# Shaping an antibody interface against an Anaeromyxobacter thioesterase

The target is a thioesterase superfamily protein from Anaeromyxobacter. The site considered here combines an N-terminal strand, a helix with the loop and helical stretch that follow it, and part of a helix near the C-terminus. The binder is an antibody Fv with a heavy chain (HC) and a light chain (LC). Every structure and binding outcome below comes from computation rather than experiment.

Target sequence: MAFRIRQPVRHPDVDRAGIVYFPRFYDFFHRALEDFFTAEVGIPFWDLGDQLKVALPVVRIETDFEKPLQHGDAVTIQLTTLHIGAHSISIRYDVFRPNEADAAASSTIVLCCIEVPAWKKAPIPPEIRAAFEKHRV

Starting design: VH: QVQLVQSGAEVKKPGSSVKVSCKASGYNFAGGWMHWVRQAPGQGLEWIGVIKAENEVEAYNQKFKGRATITADKSTSTAYMELSSLRSEDTAVYYCARMSVSYGSKSLLFDVWGQGTLVTVSS VL: QIQLTQSPSSLSASVGDRVTITCSASSSVSYLYWYQQKPGKAPKAWIYKTSNLESGVPSRFSGSGSGTDYTLTISSLQPEDFATYYCQQYLNGTRTFGGGTKVEIK

The two are predicted to dock like this:
């Protein structure tokens, strides 16, 4: 089952042509991830270090851009889990324009779980694992 | 000043539905998280679910999944909780509560509560 | 999911007494939250993240604990402190409350 959010495309997100400037996609994905943690894990993403003594830095991104996004659209960001290892999570993000079945963009982002403050590789906490397993494809 | 004002008490028959409203003022409703909690007479507090209006994100206590529907209307800054297939056990005071998600120490606190809405389910 | 067990379910104490309420979790949690509820009223935020007092909460209140065992303490009970106190945790995507502890003044 996929986790979905609606993301409005606002004026600061677009270039002079009215098209979403590519770094903004990663802000959209990160906002989806933050809401996923608050809603599905029950721990805000920014509080993971305090609550669980871990951080989840991004270690790899692969993105395909198929169609432009325009100011005024509210797009759907779909989050699914591709893989959960002992220390890593591979997340798929798909971006849909209104009323379109084909994704306008797709990204695979890999997070690595590390213990803080020591900054050492760590097992994914059960709370996080359970939430991402629920959304495995 | 932050306020949550709920709709009035309701009396319902078993098998029917109820929809309780919670009108918010004094803060950015769309960017906030609104929870619903109930309390049966003489009993403790029970979490129902949550919504974030801006992103249309929702999550539910498994106990209520399939019966509870939480929605929000950004234009009126109003959250709703609908509970279907009512039973006598659903007689309770239903509260909306705002969850703080600010950076720092107050995160996850239900810092503002509505006044409560009594829903009575009887034949 | 995590269950919270509060002890005692009720107590009576005199003005000036030291009162301690416990909240035990079925598995480890990182922080605990406390709410005060007076009869006929909505709960009020009281203590957040285990030991931090909400604005307007008297300094006679304190919270402590870690892992599975948490406490709320009133160092010198006052007449306005009679209420029911609930603990809360938020892990595993479900907000769980304790059963409550009713504090009555003798």
């Amino acid at each position: 089952m996929a986790f979905r959010i609606r993301q409005p495309v606002r004026h600061p997100d677009v270039d002079r042509a009215g098209i979403v400037y590519f770094p903004r996609f990663y802000d959209f994905f990160h906002r989806a991830l933050e809401d996923f943690f608050t809603a599905e894990v029950g721990i805000p993403f920014w509080d993971l270090g305090d609550q669980l003594k871990v951080a989840l830095p991004v270690v790899r991104i692969e993105t395909d851009f198929e169609k432009p996004l325009q100011h005024g659209d509210a797009v759907t960001i779909q989050l699914t889990t591709l893989h959960i290892g002992a220390h890593s999570i591979s997340i798929r993000y798909d971006v849909f324009r209104p009323n379109e079945a084909d994704a306008a963009a797709s990204s695979t982002i890999v997070l690595c779980c590390i213990e803080v403050p020591a900054w050492k590789k760590a097992p994914i906490p059960p709370e996080i694992r359970a939430a991402f397993e629920k959304h495995r494809v | 000043q932050v306020q949550l004002v709920q709709s009035g008490a309701e009396v319902k028959k078993p098998g029917s539905s109820v929809k309780v409203s919670c009108k918010a003022s004094g803060y950015n409703f769309a960017g906030g998280w609104m929870h619903w909690v109930r309390q049966a007479p003489g009993q403790g507090l029970e979490w129902i679910g949550v919504i974030k209006a801006e992103n249309e994100v929702e999550a539910y206590n498994q106990k209520f999944k399939g019966r509870a529907t939480i929605t929000a209307d950004k234009s009126t800054s109003t959250a709703y909780m609908e509970l279907s297939s009512l039973r006598s056990e659903d007689t309770a005071v239903y509260y909306c509560a705002r969850m703080s998600v600010s950076y720092g120490s107050k995160s996850l606190l239900f810092d503002v509560w509505g006044q409560g809405t009594l829903v009575t389910v009887s034949s | 999911q995590i269950q919270l067990t509060q002890s005692p379910s009720s107590l009576s104490a005199s003005v000036g007494d030291r009162v301690t309420i416990t909240c035990s979790a079925s598995s480890s949690v990182s922080y605990l939250y406390w709410y005060q509820q007076k009869p006929g009223k909505a709960p009020k935020a009281w203590i957040y993240k285990t030991s931090n007092l909400e604005s307007g909460v008297p300094s006679r209140f304190s919270g402590s604990g870690s892992g599975t065992d948490y406490t709320l303490t009133i160092s010198s009970l006052q007449p306005e402190d009679f209420a029911t106190y609930y603990c809360q945790q938020y892990l595993n995507g479900t907000r769980t409350f304790g059963g409550g502890t009713k504090v009555e003044i003798k």

Binder residues carry the prefix HC or LC, and residues without a prefix belong to the target. Numbering runs sequentially along each chain and follows no antibody scheme. Each candidate makes one or two swaps in the working design, the best design up to that point.

## The light chain rim and the target strand

Candidate 1 combines LC S30Y and LC K49N. Swapped into the starting design, the pair is predicted to leave binding about the same. In CDR-L1, LC S30 touches Q51 and hydrogen bonds to its backbone, whereas the larger tyrosine reaches I43, L52 and E127, with a hydrogen bond to E127. LC Y31 also gains contact with P44. In CDR-L2, however, the neutral asparagine gives up the salt bridges from LC K49 to D47 and D50. Gains and losses may cancel, or neither may matter much. The starting design remains the working design.

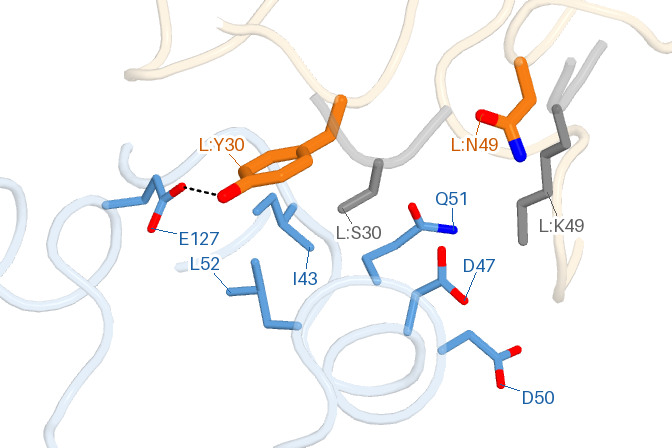
LC S30Y and LC K49N, with old side chains in gray, new ones in orange, and target I43, D47, D50, Q51, L52 and E127 in blue. Throughout, dashed lines are the polar contacts of just the one model drawn; a bond that most other predictions lack is treated as absent in the text.

Introducing HC N55Y in candidate 2 sharply decreases predicted affinity. HC N55, in CDR-H2, rests against I5 and pairs its backbone with that of R6 on the target strand. The tyrosine variant cannot be placed reliably on the target, so its contacts are unknown. A bulky ring may not fit where two backbones approach so closely, or the loop may need a conformation that asparagine adopts more easily. The swap is dropped.

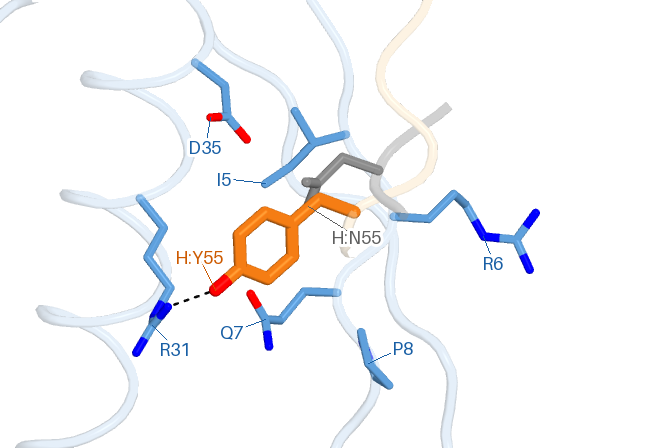
HC N55Y with target I5, R6, Q7, P8, R31 and D35.

## CDR-H3 and its neighbors at the helix and loop

Candidate 3 pairs HC E58I with HC L108M, and the thing to know is that together they strengthen the modelled interaction. HC L108, in CDR-H3, touches only P44, while the longer, flexible methionine lies across T38, G42 and P44. HC position 58 makes no lasting contact as either residue, and HC N55 loses its contact with I5. Broader packing by methionine is a plausible cause, but neither swap is tested alone. Both enter the working design.

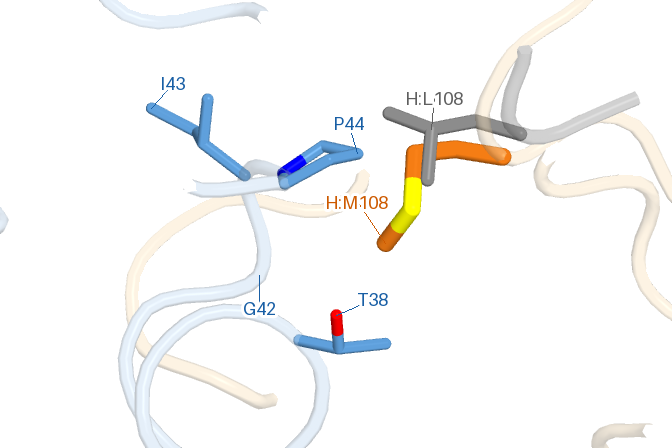
HC L108M with target T38, G42, I43 and P44.

Following HC S102G, candidate 4 is expected to bind about as tightly as the working design. This CDR-H3 position only grazes W46 as either serine or glycine, which suggests that the hydroxyl contributes little. Serine stays.

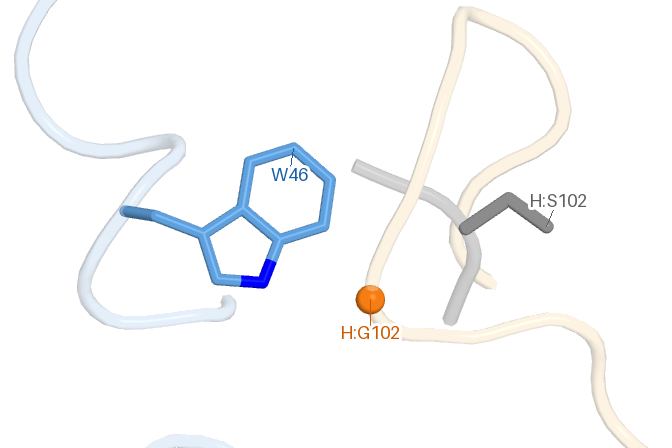
HC S102G with target W46.

Candidate 5 puts HC G104V and LC G93I into the working design, and the pair severely impairs predicted binding. HC G104 brushes W46, and valine holds no stable contact there. In CDR-L3, LC G93 makes a backbone hydrogen bond with E40, which isoleucine trades for packing against A39 and E40.

Elsewhere, LC Y90 gains contacts with I43 and Q51, but HC M108 leaves T38, and HC K65 approaches the like charge of K134. Beta-branched residues restrict the backbone far more than glycine, so either swap could distort its loop. Neither is kept.

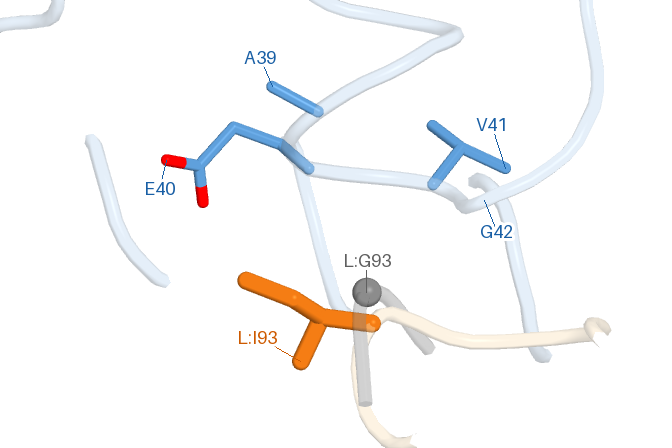
LC G93I with target A39, E40, V41 and G42.

Introducing HC S100D in candidate 6 greatly increases predicted affinity. Neither serine nor aspartate makes a sustained contact with the target from this CDR-H3 position. The difference appears next door, where HC V101 now nestles against T38 and P44 and forms a backbone hydrogen bond to W46. Aspartate may favor a loop shape that presents the valine to this surface, an example of how a residue can matter without touching the target. HC S100D joins the working design.

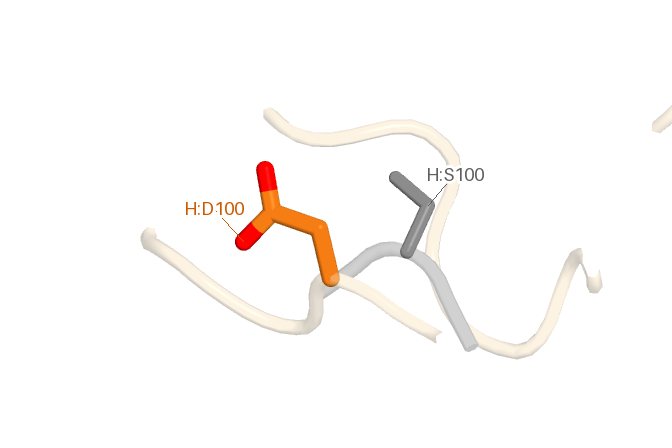
HC S100D, with no target residue near enough to be drawn.

Candidate 7 carries HC K52H and HC S102W, which together greatly weaken the modelled interaction. HC K52, in CDR-H2, lies against D35 and forms a salt bridge with it. Histidine, shorter and mostly uncharged, keeps neither contact. Tryptophan at HC position 102 merely skims W46, as serine does.

HC N55 exchanges a hydrogen bond to the R6 backbone for one to D35, and HC E54 gains a salt bridge with R10. Meanwhile, HC V101 loses contact with T38, and LC S30 loses its hydrogen bond to Q51. The missing lysine charge is the likeliest cause, although the bulk of tryptophan may contribute. Both swaps are discarded.

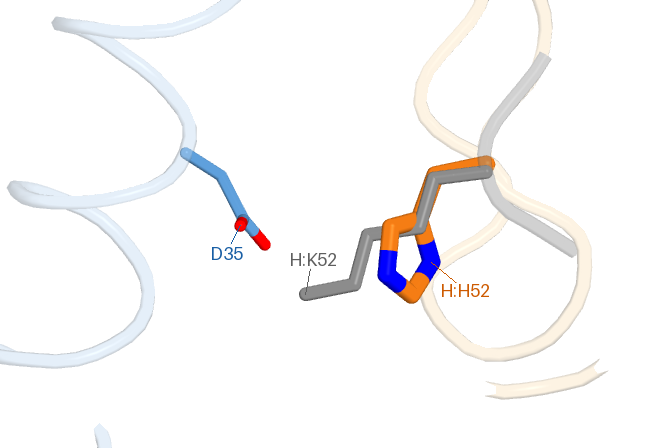
HC K52H with target D35.

Following HC Y103R and LC N92G, candidate 8 is expected to bind less tightly. The ring of HC Y103 rests on W46, while arginine finds no stable partner. HC V101 also loses its contacts with T38, P44 and W46, although LC K49 gains a salt bridge with D50. Glycine preserves the backbone hydrogen bond between LC position 92 and V41. This points toward the loss of aromatic packing in CDR-H3, without isolating it. The working design is unchanged.

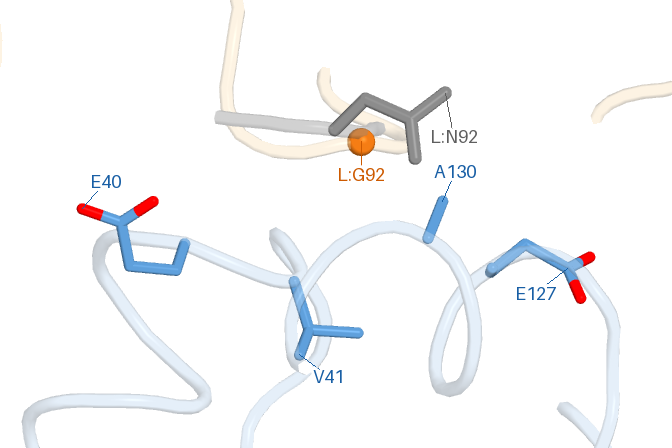
LC N92G with target E40, V41, E127 and A130.

## CDR-L3 at the end of the helix

Swapped into the working design as candidate 9, LC R95A boosts predicted binding. The arginine hydrogen bonds to the backbone of T38, while alanine has no persistent target contact. LC Y90 now touches A39 and hydrogen bonds to its backbone, and HC E54 gains a salt bridge with R10. Removing a long, charged side chain may relieve crowding or the cost of burying a charge, though the contacts alone do not settle the cause. LC R95A is carried forward.

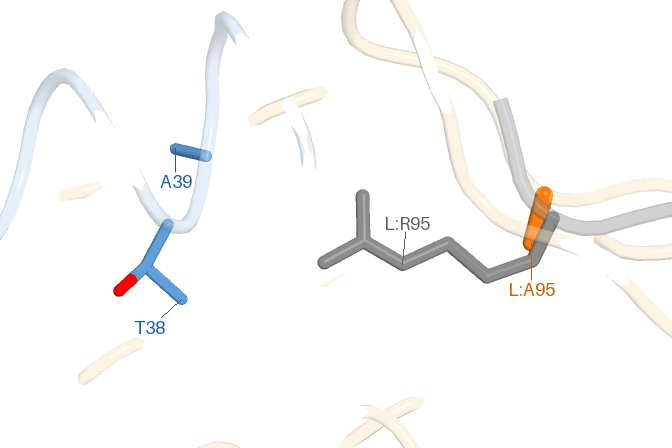
LC R95A with target T38 and A39.

Introducing HC S102K and LC Y90N in candidate 10 leaves predicted affinity essentially unchanged. Lysine, like serine, only grazes W46. Asparagine gives up the tyrosine's hydrogen bond to A39 and its packing against A39 and G42, and just brushes V41 and G42. A new hydrogen bond from HC S107 to D47 and a salt bridge from LC K49 to D50 might compensate, or the lost contacts might be worth little. Neither swap is adopted.

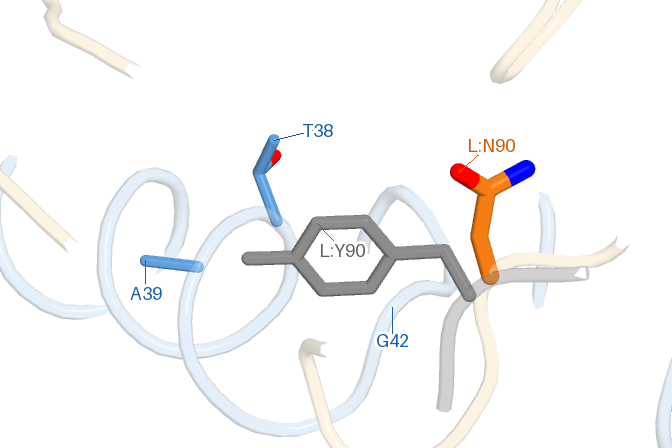
LC Y90N in candidate 10, with target T38, A39 and G42.

Candidate 11 carries LC Y90N by itself, and the thing to know is that it leaves the modelled interaction about as strong as before. The same tyrosine contacts disappear, this time with no gains elsewhere. They therefore seem dispensable, which makes them an unlikely explanation for the benefit of LC R95A. The comparison also suggests that HC S102K is close to neutral. The working design keeps its tyrosine.

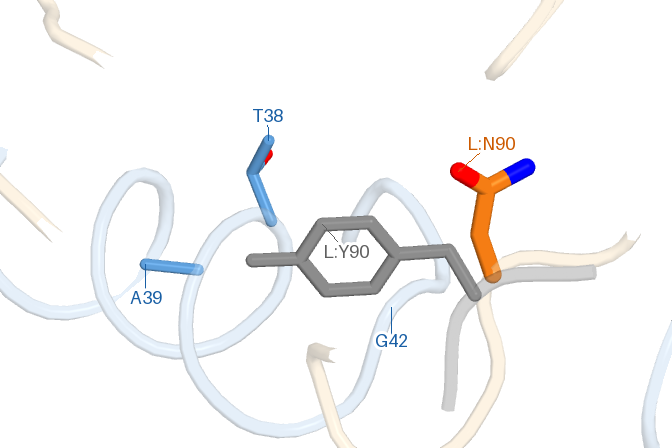
LC Y90N in candidate 11, with target T38, A39 and G42.

## The helical surfaces on either side of the loop

Following HC G104D, candidate 12 is expected to bind about as tightly as the working design. Aspartate, like glycine, makes only glancing contact with W46, so this position does not strictly need glycine. That shifts suspicion in candidate 5 toward LC G93I, although a branched valine may behave differently from aspartate. The swap is not retained.

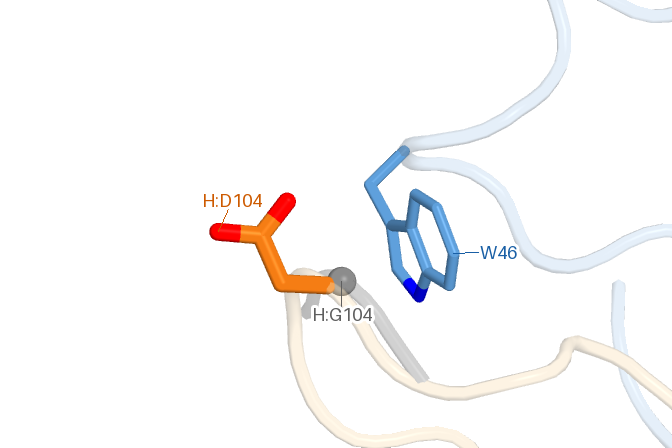
HC G104D with target W46.

Placed in the working design as candidate 13, LC Y31I does not appreciably alter predicted binding. Both side chains lie against Q51, so an aliphatic group appears to serve as well as a ring at this CDR-L1 position. HC S107 and LC S30 lose hydrogen bonds to Q51, while LC S30 gains one to E127 and LC K49 pairs with D50. The polar contacts on this rim seem interchangeable. Tyrosine stays.

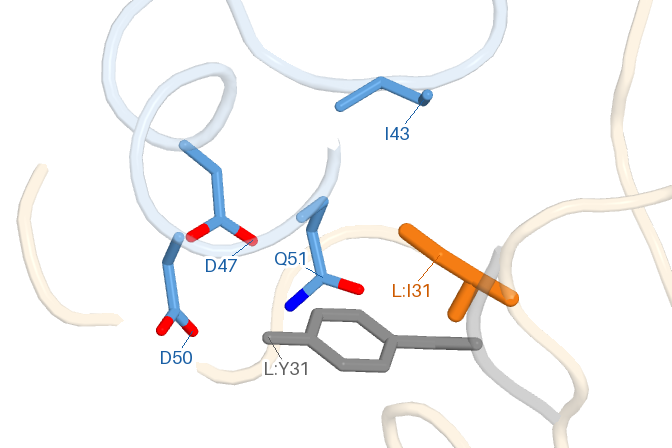
LC Y31I with target I43, D47, D50 and Q51.

Introducing HC W33K and HC E56D in candidate 14 sharply decreases predicted affinity. HC W33, in CDR-H1, covers D35, T38 and A39 on the helix, and HC E56, in CDR-H2, lies along R6 and forms a salt bridge with it. The variant has no trustworthy modelled position on the target, so the explanation rests on the old contacts. Lysine lacks the broad, flat face of tryptophan, and aspartate may be too short to pair well with R6. Either or both could be responsible, and neither is kept.

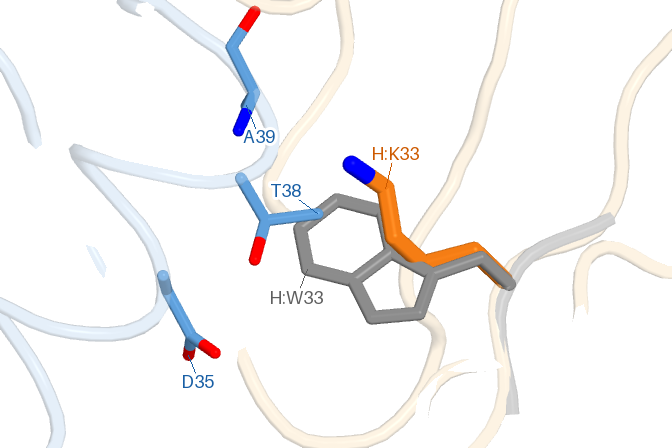
HC W33K, laid onto the working design's pose, with target D35, T38 and A39.

## The whole interface

The best design overall is candidate 9, which carries HC E58I, HC S100D, HC L108M and LC R95A. It is predicted to bind far better than the starting design, and its interface is modelled with confidence.

Final design: VH: QVQLVQSGAEVKKPGSSVKVSCKASGYNFAGGWMHWVRQAPGQGLEWIGVIKAENEVIAYNQKFKGRATITADKSTSTAYMELSSLRSEDTAVYYCARMDVSYGSKSMLFDVWGQGTLVTVSS VL: QIQLTQSPSSLSASVGDRVTITCSASSSVSYLYWYQQKPGKAPKAWIYKTSNLESGVPSRFSGSGSGTDYTLTISSLQPEDFATYYCQQYLNGTATFGGGTKVEIK

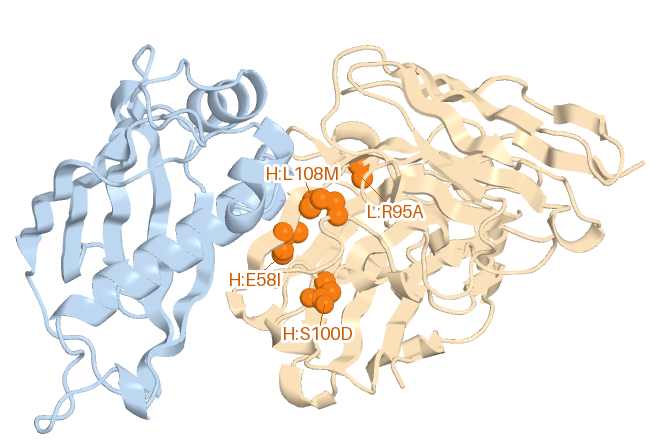
The final complex, with the target in pale blue, the binder in pale orange, and side chains that differ from the start as orange spheres.

Along the target's helix and strand, the predictions favor a broad aromatic residue at HC 33 over D35, T38 and A39, and a long positive side chain at HC 52 for D35. They also favor a compact asparagine at HC 55 and a glutamate at HC 56 beside R6. Of these, only HC 55 is tested alone.

Around P44 and W46, the favored CDR-H3 has aspartate at HC 100, apparently supporting the packing of HC V101. Paired swaps suggest an aromatic ring at HC 103 and a flexible hydrophobic residue at HC 108, the latter accompanied by isoleucine at HC 58. CDR-L3 fares best with a small residue at LC 95 and with its backbone hydrogen bonds intact, from LC N92 to V41 and from LC G93 to E40.

HC 102, HC 104, LC 31 and LC 90 each accept some substitutions with no predicted gain, as do LC 30 and LC 49 when changed together. The predictions argue against a bulky ring at HC 55 and, less directly, against branched bulk at LC 93, loss of the charge partner for D35, and removal of the rings that cover the helix and W46.